# Reshaping an antibody against a GNAT acetyltransferase

Our target was a Flavobacteriaceae protein of the GNAT acetyltransferase family. The site spanned helices, strands and loops, offering exposed backbone, scattered charges and several hydrophobic side chains.

The target sequence: MTTTTINQFAIKGLGLRSMDKLIHFVKQLNPNKTEELLRNRLSQMLGFDNYQCFGFYKEDKLIGMIGCWTFIKIYSGKQLAIDNVIIDAHLQSKGYGTQLLNLIETWAKNNKYESIELDAYLANNRAHKFYFGRGHKILGFHMYKKLQ

The starting antibody Fv: VH: DVQLQESGPSLVKPSQTLSLTCSVTGDSSFFLKLSWIRKFPGNRLEYMGYVGLGEDDYYNPSLKSRISITRDTSKNQYYLDLNSVTTEDTATYYCANGELSYWGQGTLVTVSA VL: DIVLTQSPATLSVTPGNSVSLSCRASQSVSNYLHWYQQKSHESPRLLIKAASTRASGIPSRFSGSGSGTDFTLSINSVETEDFGMYFCQQQKGGISTFGGGTKLEIK

The two are predicted to dock like this:
Amino acid sequence: MTTTTINQFAIKGLGLRSMDKLIHFVKQLNPNKTEELLRNRLSQMLGFDNYQCFGFYKEDKLIGMIGCWTFIKIYSGKQLAIDNVIIDAHLQSKGYGTQLLNLIETWAKNNKYESIELDAYLANNRAHKFYFGRGHKILGFHMYKKLQ
Amino acid sequence: DVQLQESGPSLVKPSQTLSLTCSVTGDSSFFLKLSWIRKFPGNRLEYMGYVGLGEDDYYNPSLKSRISITRDTSKNQYYLDLNSVTTEDTATYYCANGELSYWGQGTLVTVSA
Amino acid sequence: DIVLTQSPATLSVTPGNSVSLSCRASQSVSNYLHWYQQKSHESPRLLIKAASTRASGIPSRFSGSGSGTDFTLSINSVETEDFGMYFCQQQKGGISTFGGGTKLEIK
């Protein structure tokens, strides 16, 4: 049973039987994708050994989610690669992002991760400020090319 | 670099609980889920379920009232409990990772009076 | 729930010849279909993942194809170590199921 709790906040692993809860958040980040596409992709991701979704809870109420990959990287060792960080829109700007990242970092340290990485879109200045304030450093550029 | 090994009794009486342990050795830091699968006489495989982190778990509906899969992180061990067994639960039991790419050697459990 | 039907149940082949094994799903599983080999007294071994991707260490004589409901495992130039049971497995829709298996035996 893996639950990390700090100050009435908790993260809890969620998987396939929580798909409806997870899709609620994934749609908020992907408003131009169909729910069917998102369910198919998340179902595939949840089938991998090295992918984990966590629900973010305040006083037992699910208020967000975070998706994580585990990698070994030559430059950084055991790495937690964060994708899909979502807190319900009406709860943003209340410091909940800090609480979520504190819980994830605590979990990651307890599980011997050596680093945490993420990507933030260039236009998302609030995310840049937030992550810089937490001690993240820029390692490089995320380069995208559509193939299909 | 990852090895799984099942252990437990080879004979269980009807109506009792079948309890098995999967021990994981080597570098298991990359798989967060462990599955149990069984093979019946006649070579039919059945996926029983998996346990992961928190509420990241699944039990086959045909077993869900009888099955429990748990873990002890301090020992790197996973446990299968199957309640109220009958002779139809006679099978070889395997543990495997979530992607079913690493398997234990299997343990035959016979249910008979 | 999703039923996987494998055919034939038994396939006899002379070493050196090629065979194809079929797996049909009762509803679409997209490409979330995997193939396993199990020899006598051994654990199952992953051969093909996601319909067509060979797992690490699997000889190139094994290949997979198909999507949706119809899938094929092909073994080109069967070798004596290839005899045994072959299973398909799906992992779409939250319930994982296995096919009934095909026994590959020497003719």
């Amino acid at each position: 049973m893996t639950t990390t709790t700090i100050n009435q906040f908790a993260i809890k692993g969620l998987g396939l039987r929580s798909m409806d809860k997870l899709i609620h958040f994934v749609k908020q980040l992907n408003p131009n994708k169909t729910e069917e596409l998102l369910r198919n992709r998340l179902s595939q991701m949840l089938g991998f050994d090295n992918y984990q979704c966590f629900g973010f809870y305040k006083e037992d109420k699910l208020i967000g989610m975070i998706g994580c990959w585990t990698f070994i990287k030559i430059y950084s060792g055991k790495q937690l690669a964060i994708d899909n960080v979502i807190i319900d829109a009406h709860l943003q700007s209340k410091g909940y992002g800090t609480q979520l990242l504190n819980l994830i970092e605590t979990w990651a340290k307890n599980n011997k991760y050596e680093s945490i990485e993420l990507d933030a879109y260039l236009a998302n200045n609030r995310a840049h400020k937030f992550y810089f304030g937490r001690g993240h450093k820029i390692l490089g550029f995320h380069m995208y090319k559509k193939l299909q | 670099d990852v090895q799984l090994q099942e252990s437990g009794p080879s004979l269980v009486k009807p109506s009792q609980t079948l309890s098995l342990t999967c021990s994981v050795t080597g570098d298991s830091s990359f798989f967060l889920k462990l599955s149990w699968i069984r093979k019946f006489p006649g070579n039919r495989l059945e996926y029983m379920g998996y346990v992961g982190l928190g509420e990241d778990d699944y039990y086959n509906p045909s077993l869900k009232s009888r099955i429990s899969i748990t873990r002890d992180t301090s020992k790197n061990q996973y446990y299968l409990d199957l309640n109220s067994v009958t002779t139809e639960d006679t099978a070889t039991y395997y543990c495997a990772n979530g992607e079913l790419s690493y398997w234990g050697q299997g343990t035959l459990v016979t249910v008979s009076a | 729930d999703i039923v996987l039907t494998q055919s034939p149940a038994t396939l006899s082949v002379t070493p050196g010849n090629s065979v194809s094994l079929s797996c049909r799903a009762s509803q679409s599983v997209s490409n979330y279909l995997h193939w396993y080999q199990q020899k006598s007294h051994e654990s199952p071994r992953l051969l093909i993942k996601a319909a067509s991707t060979r797992a690490s260490g699997i000889p190139s004589r094994f290949s997979g194809s198909g999507s949706g409901t119809d899938f094929t495992l092909s073994i080109n130039s069967v070798e004596t170590e290839d005899f045994g049971m072959y299973f398909c497995q799906q992992q779409k829709g939250g319930i994982s199921t296995f096919g009934g298996g095909t026994k590959l035996e020497i003719k």

HC and LC mark the antibody's heavy and light chains, each numbered sequentially rather than by an antibody scheme; residues without a chain label belong to the target. None of these antibodies was made or assayed, so every structure and outcome is a prediction.

At the outset, the first and third HC loops gathered around the target's Asp49, the second lay along Lys12 to Arg17, and LC Tyr32 reached Asn40 and Gln44. Each mutant was built on, and compared with, the best design so far, which we'll call the incumbent.

## Mutant 1

We began with HC Asp57→Ile, LC Tyr32→Arg and LC Lys92→Tyr, and predicted affinity stayed about level. HC Ile57 traded a salt bridge with Arg17 for a backbone hydrogen bond, while LC Arg32 added hydrogen bonds to Asn40 and Ser43. LC position 92 only grazed Asn40 either way. Gains and losses may have cancelled, and the starting design stayed.

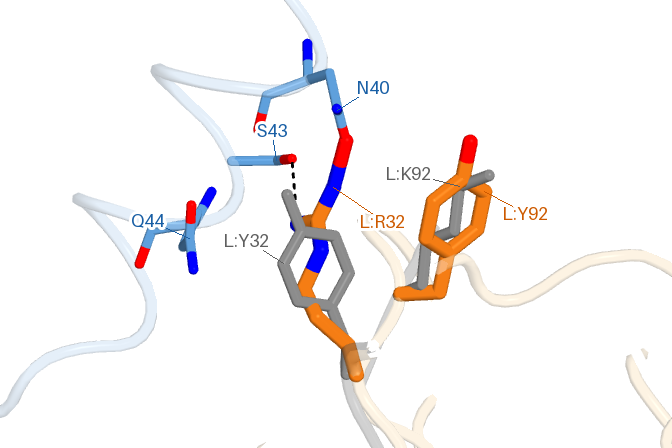
LC Tyr32→Arg and LC Lys92→Tyr, with old side chains in gray, new ones in orange, and target Asn40, Ser43 and Gln44 in blue. Only one of the repeated predictions is pictured each time, with dashes for its possible hydrogen bonds; some don't hold up in repeat predictions, and the text doesn't count them.

## Mutant 2

With HC Leu32→Phe and HC Asp57→Phe, the modelled interaction got stronger. HC position 32 gave up a backbone hydrogen bond with Asp49 and settled against Trp107. HC Phe57 lay against Arg17, whose salt bridge passed to HC Glu55 at the expense of that residue's bridge to Lys12. Aromatic rings suit the flat faces of tryptophan and arginine, so either substitution could have contributed. Both were carried forward.

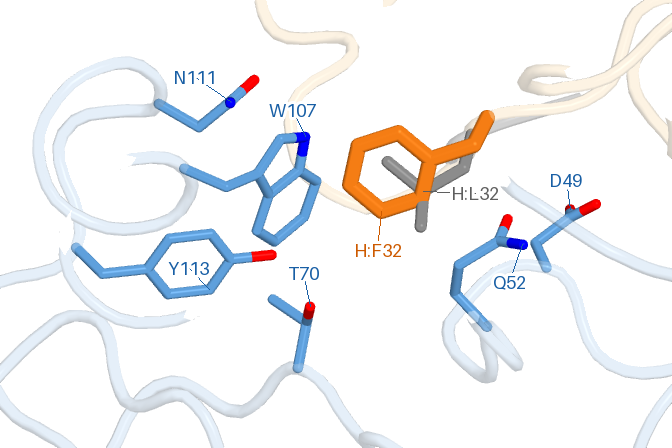
HC Leu32→Phe, shown with target Asp49, Gln52 and Trp107.

## Mutant 3

HC Phe32→Leu with HC Gly54→Asp made little difference to predicted affinity. The leucine lost the Trp107 contact. Where glycine had hardly reached the target, the aspartate hydrogen-bonded to Thr3 and the Gly13 backbone, perhaps compensating. Neither was kept.

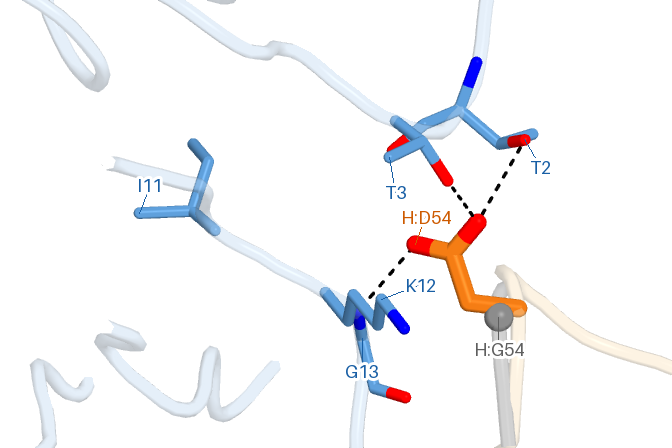
HC Gly54→Asp, with target Thr2, Thr3, Lys12 and Gly13.

## Mutant 4

Next came HC Asp56→Tyr, HC Glu99→Ser and LC Tyr32→Lys, and predicted affinity was far lower. In the incumbent, HC Asp56 rested on Leu14 and Gly15, HC Glu99 engaged Phe48 and Asp49, and LC Tyr32 bonded to Gln44. The mutant could not be placed reliably on the target, so we could not tell which disturbance mattered.

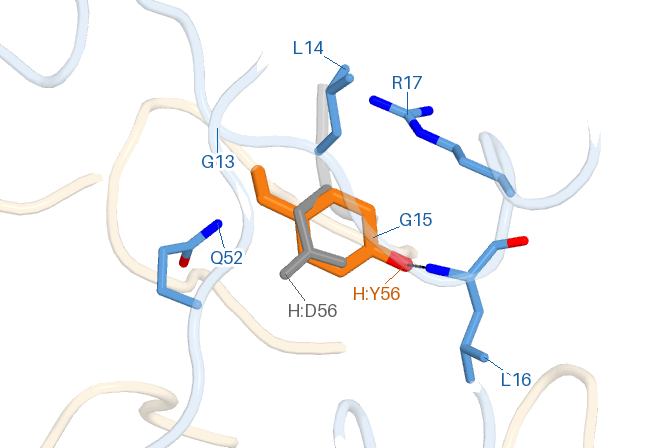
HC Asp56→Tyr, with the target stretch from Gly13 to Arg17.

## Mutant 5

HC Leu53→Val, HC Glu55→Asn and LC Gly94→Tyr came out far behind in the prediction. The valine preserved contact with Gln52 and Phe54, and the tyrosine gained Leu16. HC Asn55, however, lost the glutamate's salt bridge to Arg17 and its backbone hydrogen bonds to Gly13 and Arg17. That shorter, neutral side chain was the likeliest cause, though it was never tried alone.

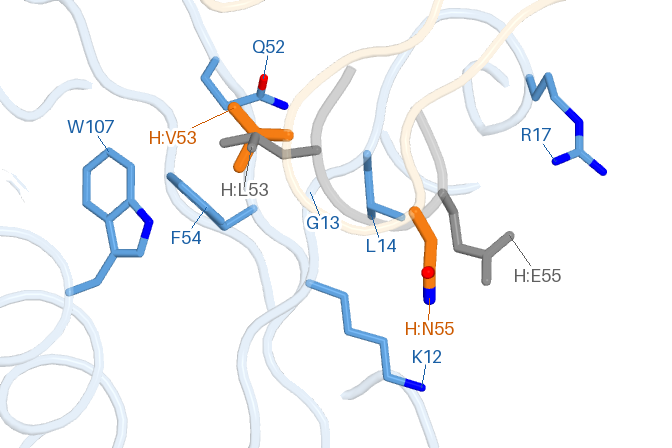
HC Leu53→Val and HC Glu55→Asn, with target Gly13, Arg17, Gln52 and Phe54.

## Mutant 6

Together, HC Phe31→Tyr, HC Gly54→Val and LC Gly93→Ser were expected to hurt badly. HC position 31 left Asp49 for a hydrogen bond to Asn111, HC Val54 picked up Thr2, and LC Ser93 found no lasting partner. These contacts did not explain so large a drop. Possibly one of the glycines allowed a loop shape that its replacement resisted.

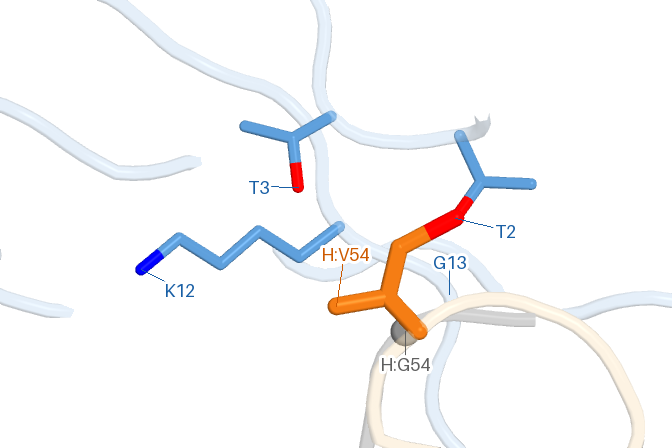
HC Gly54→Val, with target Thr2, Thr3, Lys12 and Gly13.

## Mutant 7

Pairing HC Gly54→Glu with LC Tyr32→His left the modelled interaction essentially unchanged. Like the earlier aspartate, the glutamate hydrogen-bonded to Thr3 and Gly13. The histidine stayed against Gln44 but lost the hydrogen bond to it, which may have offset any gain. The incumbent remained.

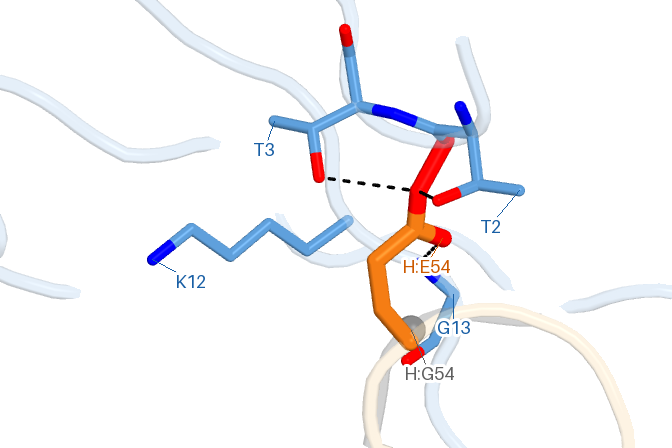
HC Gly54→Glu, with target Thr2, Thr3, Lys12 and Gly13.

## Mutant 8

With HC Leu53→Tyr, HC Phe57→Pro and LC Gly93→Ala, the modelled interaction got much weaker. The tyrosine lost leucine's seat on Gln52 and Phe54, the proline largely let go of Arg17, and the alanine made no stable contact. Nearby, HC Glu55 lost its Gly13 backbone pairing and its Arg17 salt bridge. A bulkier ring and a backbone-constraining proline may have distorted the whole loop.

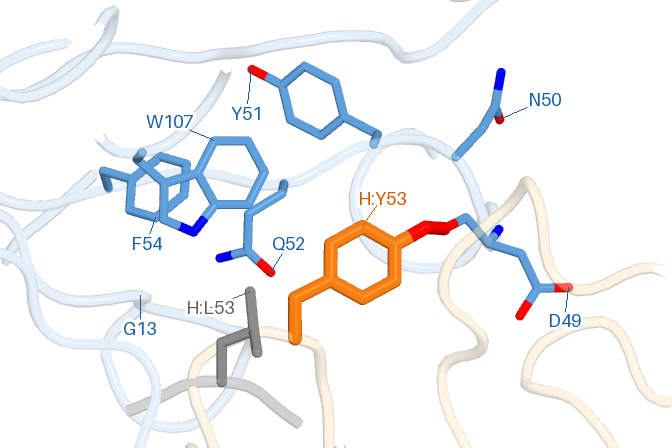
HC Leu53→Tyr, with target Gln52, Phe54 and Trp107.

## Mutant 9

HC Ser29→Trp, HC Phe31→His and HC Gly98→Thr roughly tied with the incumbent in the prediction. The tryptophan spread over Thr70, Ile72 and Lys78, and the threonine added contacts with Gly47 and Asp49. But HC His31 lost Asp49, and HC Phe30 slipped off Thr70. Contact seemed to have been merely redistributed, and nothing was kept.

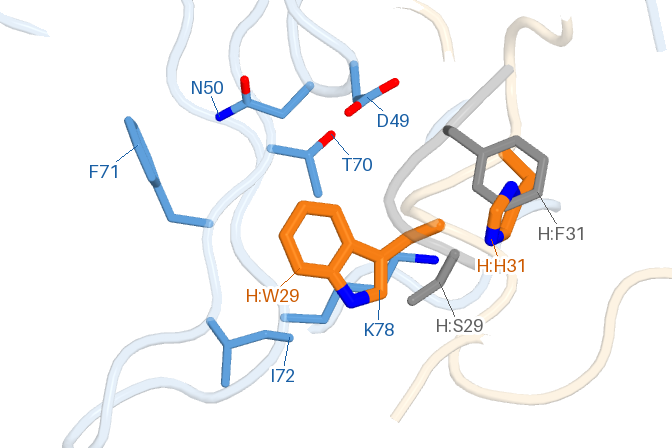
HC Ser29→Trp and HC Phe31→His, with target Asp49, Thr70, Ile72 and Lys78.

## Mutant 10

HC Phe30→Met and HC Gly54→Phe were expected to reduce affinity. The methionine still covered Thr70 to Ile72, but a backbone hydrogen bond with Asn50 disappeared. The new phenylalanine leaned on Lys12. Either the lost bond or the added bulk could have been responsible.

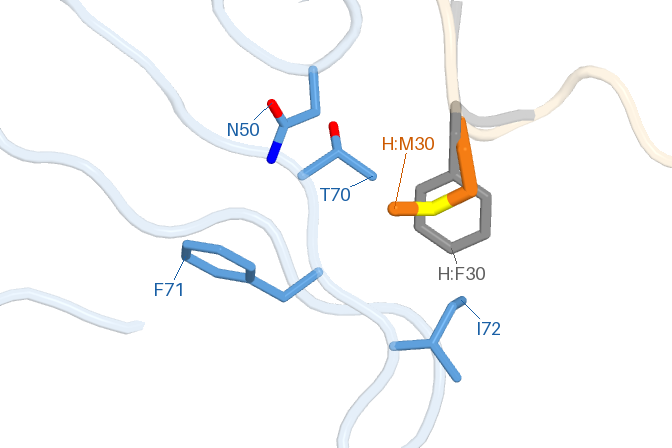
HC Phe30→Met, with target Asn50, Thr70, Phe71 and Ile72.

## Mutant 11

For HC Gly98→Arg, LC Lys92→Tyr and LC Ser96→Leu, predicted affinity was higher. The arginine kept glycine's backbone bond to Asp49 and added packing against Gly47 and Asp49, bringing positive charge to an acidic spot. HC Lys33 gained bonds to the Phe48 and Tyr51 backbones, although losing mutants had shown those too. LC Tyr92 only brushed Asn40 and LC Leu96 had no steady partner, so the arginine was the plausible, unproven contributor. All three entered the incumbent.

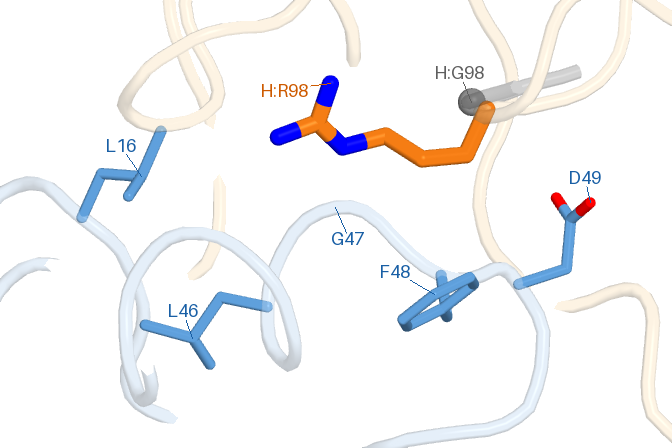
HC Gly98→Arg, with target Leu46, Gly47, Phe48 and Asp49.

## Mutant 12

HC Phe30→Thr, LC Tyr32→Arg and LC Gly94→Trp came out ahead in the prediction. The threonine retained Thr70 and reached Lys78, while the arginine hydrogen-bonded to Asn40 as well as Gln44. Where glycine had offered almost nothing, the tryptophan covered Leu16 and Met19, and HC Tyr58 also closed onto Leu16 and Arg17. Burying that hydrophobic patch may have helped, but the substitutions shared the credit. All were carried forward.

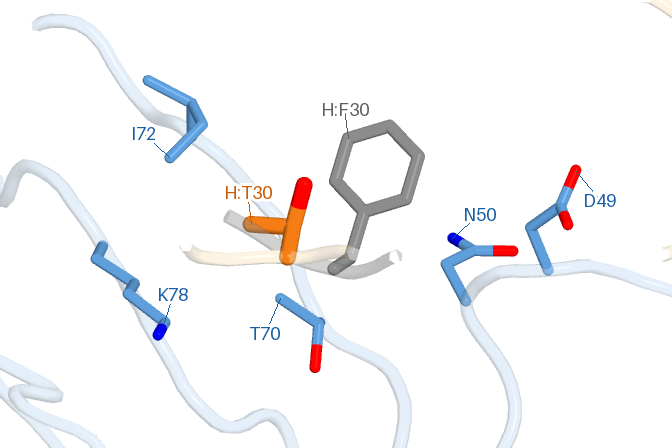
HC Phe30→Thr, with target Thr70, Ile72 and Lys78.

## Mutant 13

After HC Ser29→Ile and HC Gly54→Lys, the modelled interaction got weaker. HC position 29 exchanged its backbone hydrogen bond to Lys78 for contact with Ile72. The new lysine lay against Lys12 and Gly13, where two neighboring positive charges may have been unfavorable.

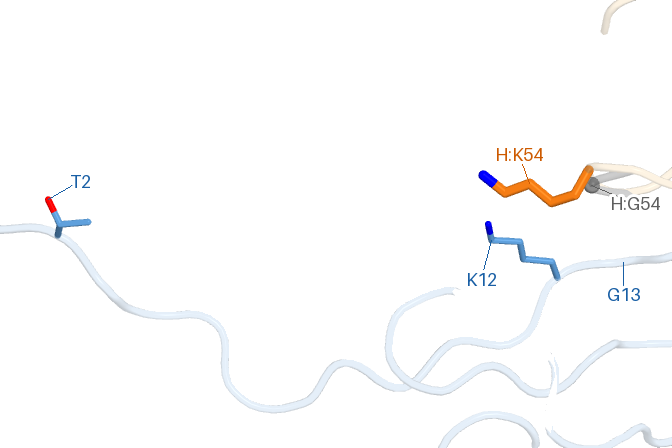
HC Gly54→Lys, with target Thr2, Lys12 and Gly13.

## Mutant 14

HC Phe32→Pro, HC Gly54→Leu and HC Tyr58→Gly were expected to reduce affinity sharply. The proline abandoned Gln52 and Trp107, and the glycine gave up the packing on Leu16 and Arg17. HC Leu54 reached widely, touching Ile11, Phe54 and Trp107, and took over the Gly13 backbone pairing from HC Glu55. Its new contacts evidently could not rescue a mutant missing two aromatic rings.

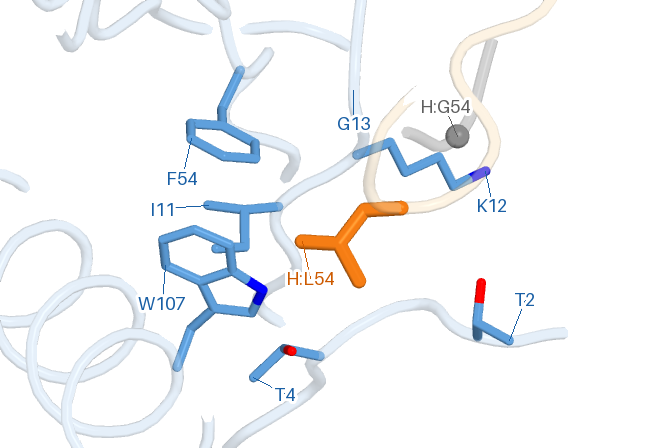
HC Gly54→Leu, with target Ile11, Gly13, Phe54 and Trp107.

## Mutant 15

With HC Asp56→Asn, HC Phe57→Met and LC Tyr92→Thr, predicted affinity was much lower. The original HC pair had covered Leu14, Gly15 and Arg17, whereas LC Tyr92 was peripheral. That cast suspicion on the HC substitutions, but no trustworthy arrangement of the complex emerged to confirm it.

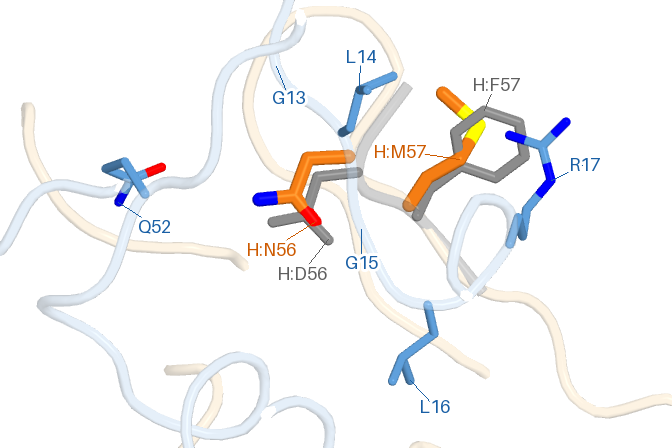
HC Asp56→Asn and HC Phe57→Met laid onto the incumbent's pose, with target Leu14, Gly15 and Arg17.

## Mutant 16

HC Tyr50→Arg and HC Gly54→Arg came out far behind in the prediction. Both original residues had only skimmed the target, and the mutant's placement was too uncertain to read. Two long, positive side chains might have been hard to accommodate near Lys12 and Arg17.

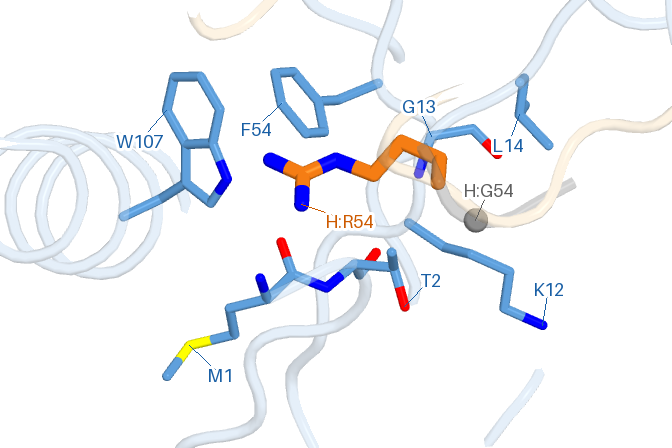
HC Gly54→Arg laid onto the incumbent's pose, with target Thr2, Lys12 and Gly13.

## Mutant 17

HC Lys33→Tyr, HC Arg98→Thr and LC Arg32→Tyr were expected to hurt severely. HC Lys33 had bonded to the backbones of Leu46, Phe48 and Tyr51, HC Arg98 to Leu46 and Asp49, and LC Arg32 to Asn40 and Gln44. The mutant gave no dependable complex. Since HC Thr98 and LC Tyr32 had been tolerated earlier, the lysine was the suspected loss: tyrosine cannot reproduce an ammonium group's bonds to several carbonyls.

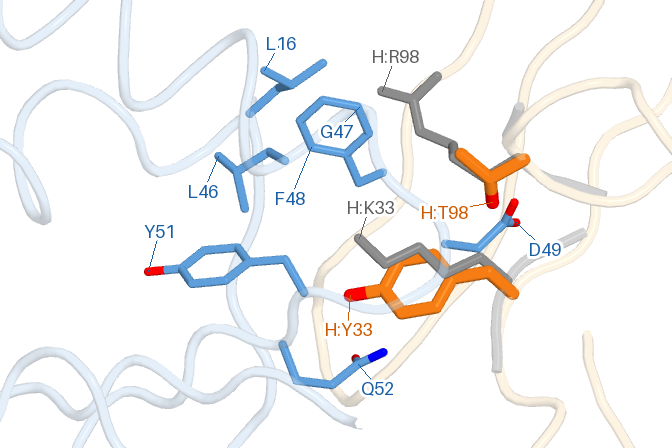
HC Arg98→Thr and HC Lys33→Tyr laid onto the incumbent's pose, with target Leu46, Phe48, Asp49 and Tyr51.

## What the predictions favored

The best design was mutant 12, which also carried the substitutions of mutants 2 and 11. Its predicted affinity was far higher than that of the starting antibody, and its interface was modelled with confidence.

Its sequence: VH: DVQLQESGPSLVKPSQTLSLTCSVTGDSSTFFKLSWIRKFPGNRLEYMGYVGLGEDFYYNPSLKSRISITRDTSKNQYYLDLNSVTTEDTATYYCANRELSYWGQGTLVTVSA VL: DIVLTQSPATLSVTPGNSVSLSCRASQSVSNRLHWYQQKSHESPRLLIKAASTRASGIPSRFSGSGSGTDFTLSINSVETEDFGMYFCQQQYGWILTFGGGTKLEIK

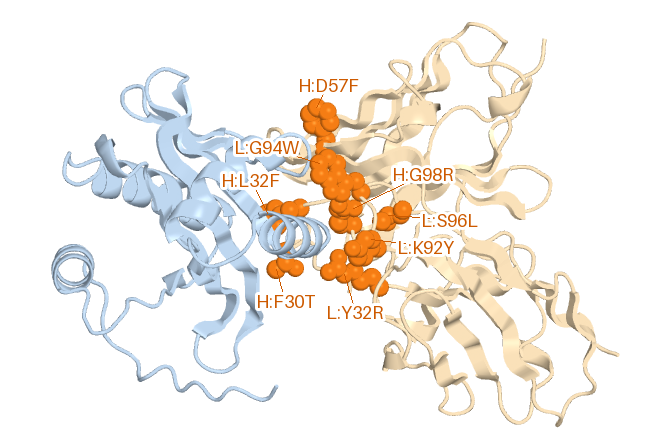
The final complex, with the target in pale blue, the antibody in pale orange, and side chains that differ from the start as orange spheres.

So what did this target want? Substitutions always came in groups, so each preference is an inference. Around the target's Leu46 to Tyr51, the predictions favored hydrogen-bond donors and positive charge: HC Lys33, HC Asn97 and HC Arg98, with HC Glu99 alongside. Along Lys12 to Arg17, they favored acidic HC Glu55 and HC Asp56, followed by aromatic HC Phe57 and HC Tyr58.

Hydrophobic side chains suited two patches, with HC Phe32 and HC Leu53 at Trp107, and LC Trp94 over Leu16 and Met19. At the edges, the favored design used small polar HC Ser29 and HC Thr30 near Lys78, and a long donor, LC Arg32, for Asn40 and Gln44.

The predictions disfavored mutants that put proline at HC position 32 or 57, or replaced HC Lys33, HC Leu53, HC Glu55, HC Asp56 or LC Gly93. HC position 54 was best left as glycine: mutants with an acid there broke even, while those with a hydrophobic or positive side chain fell behind, even when it made new contacts.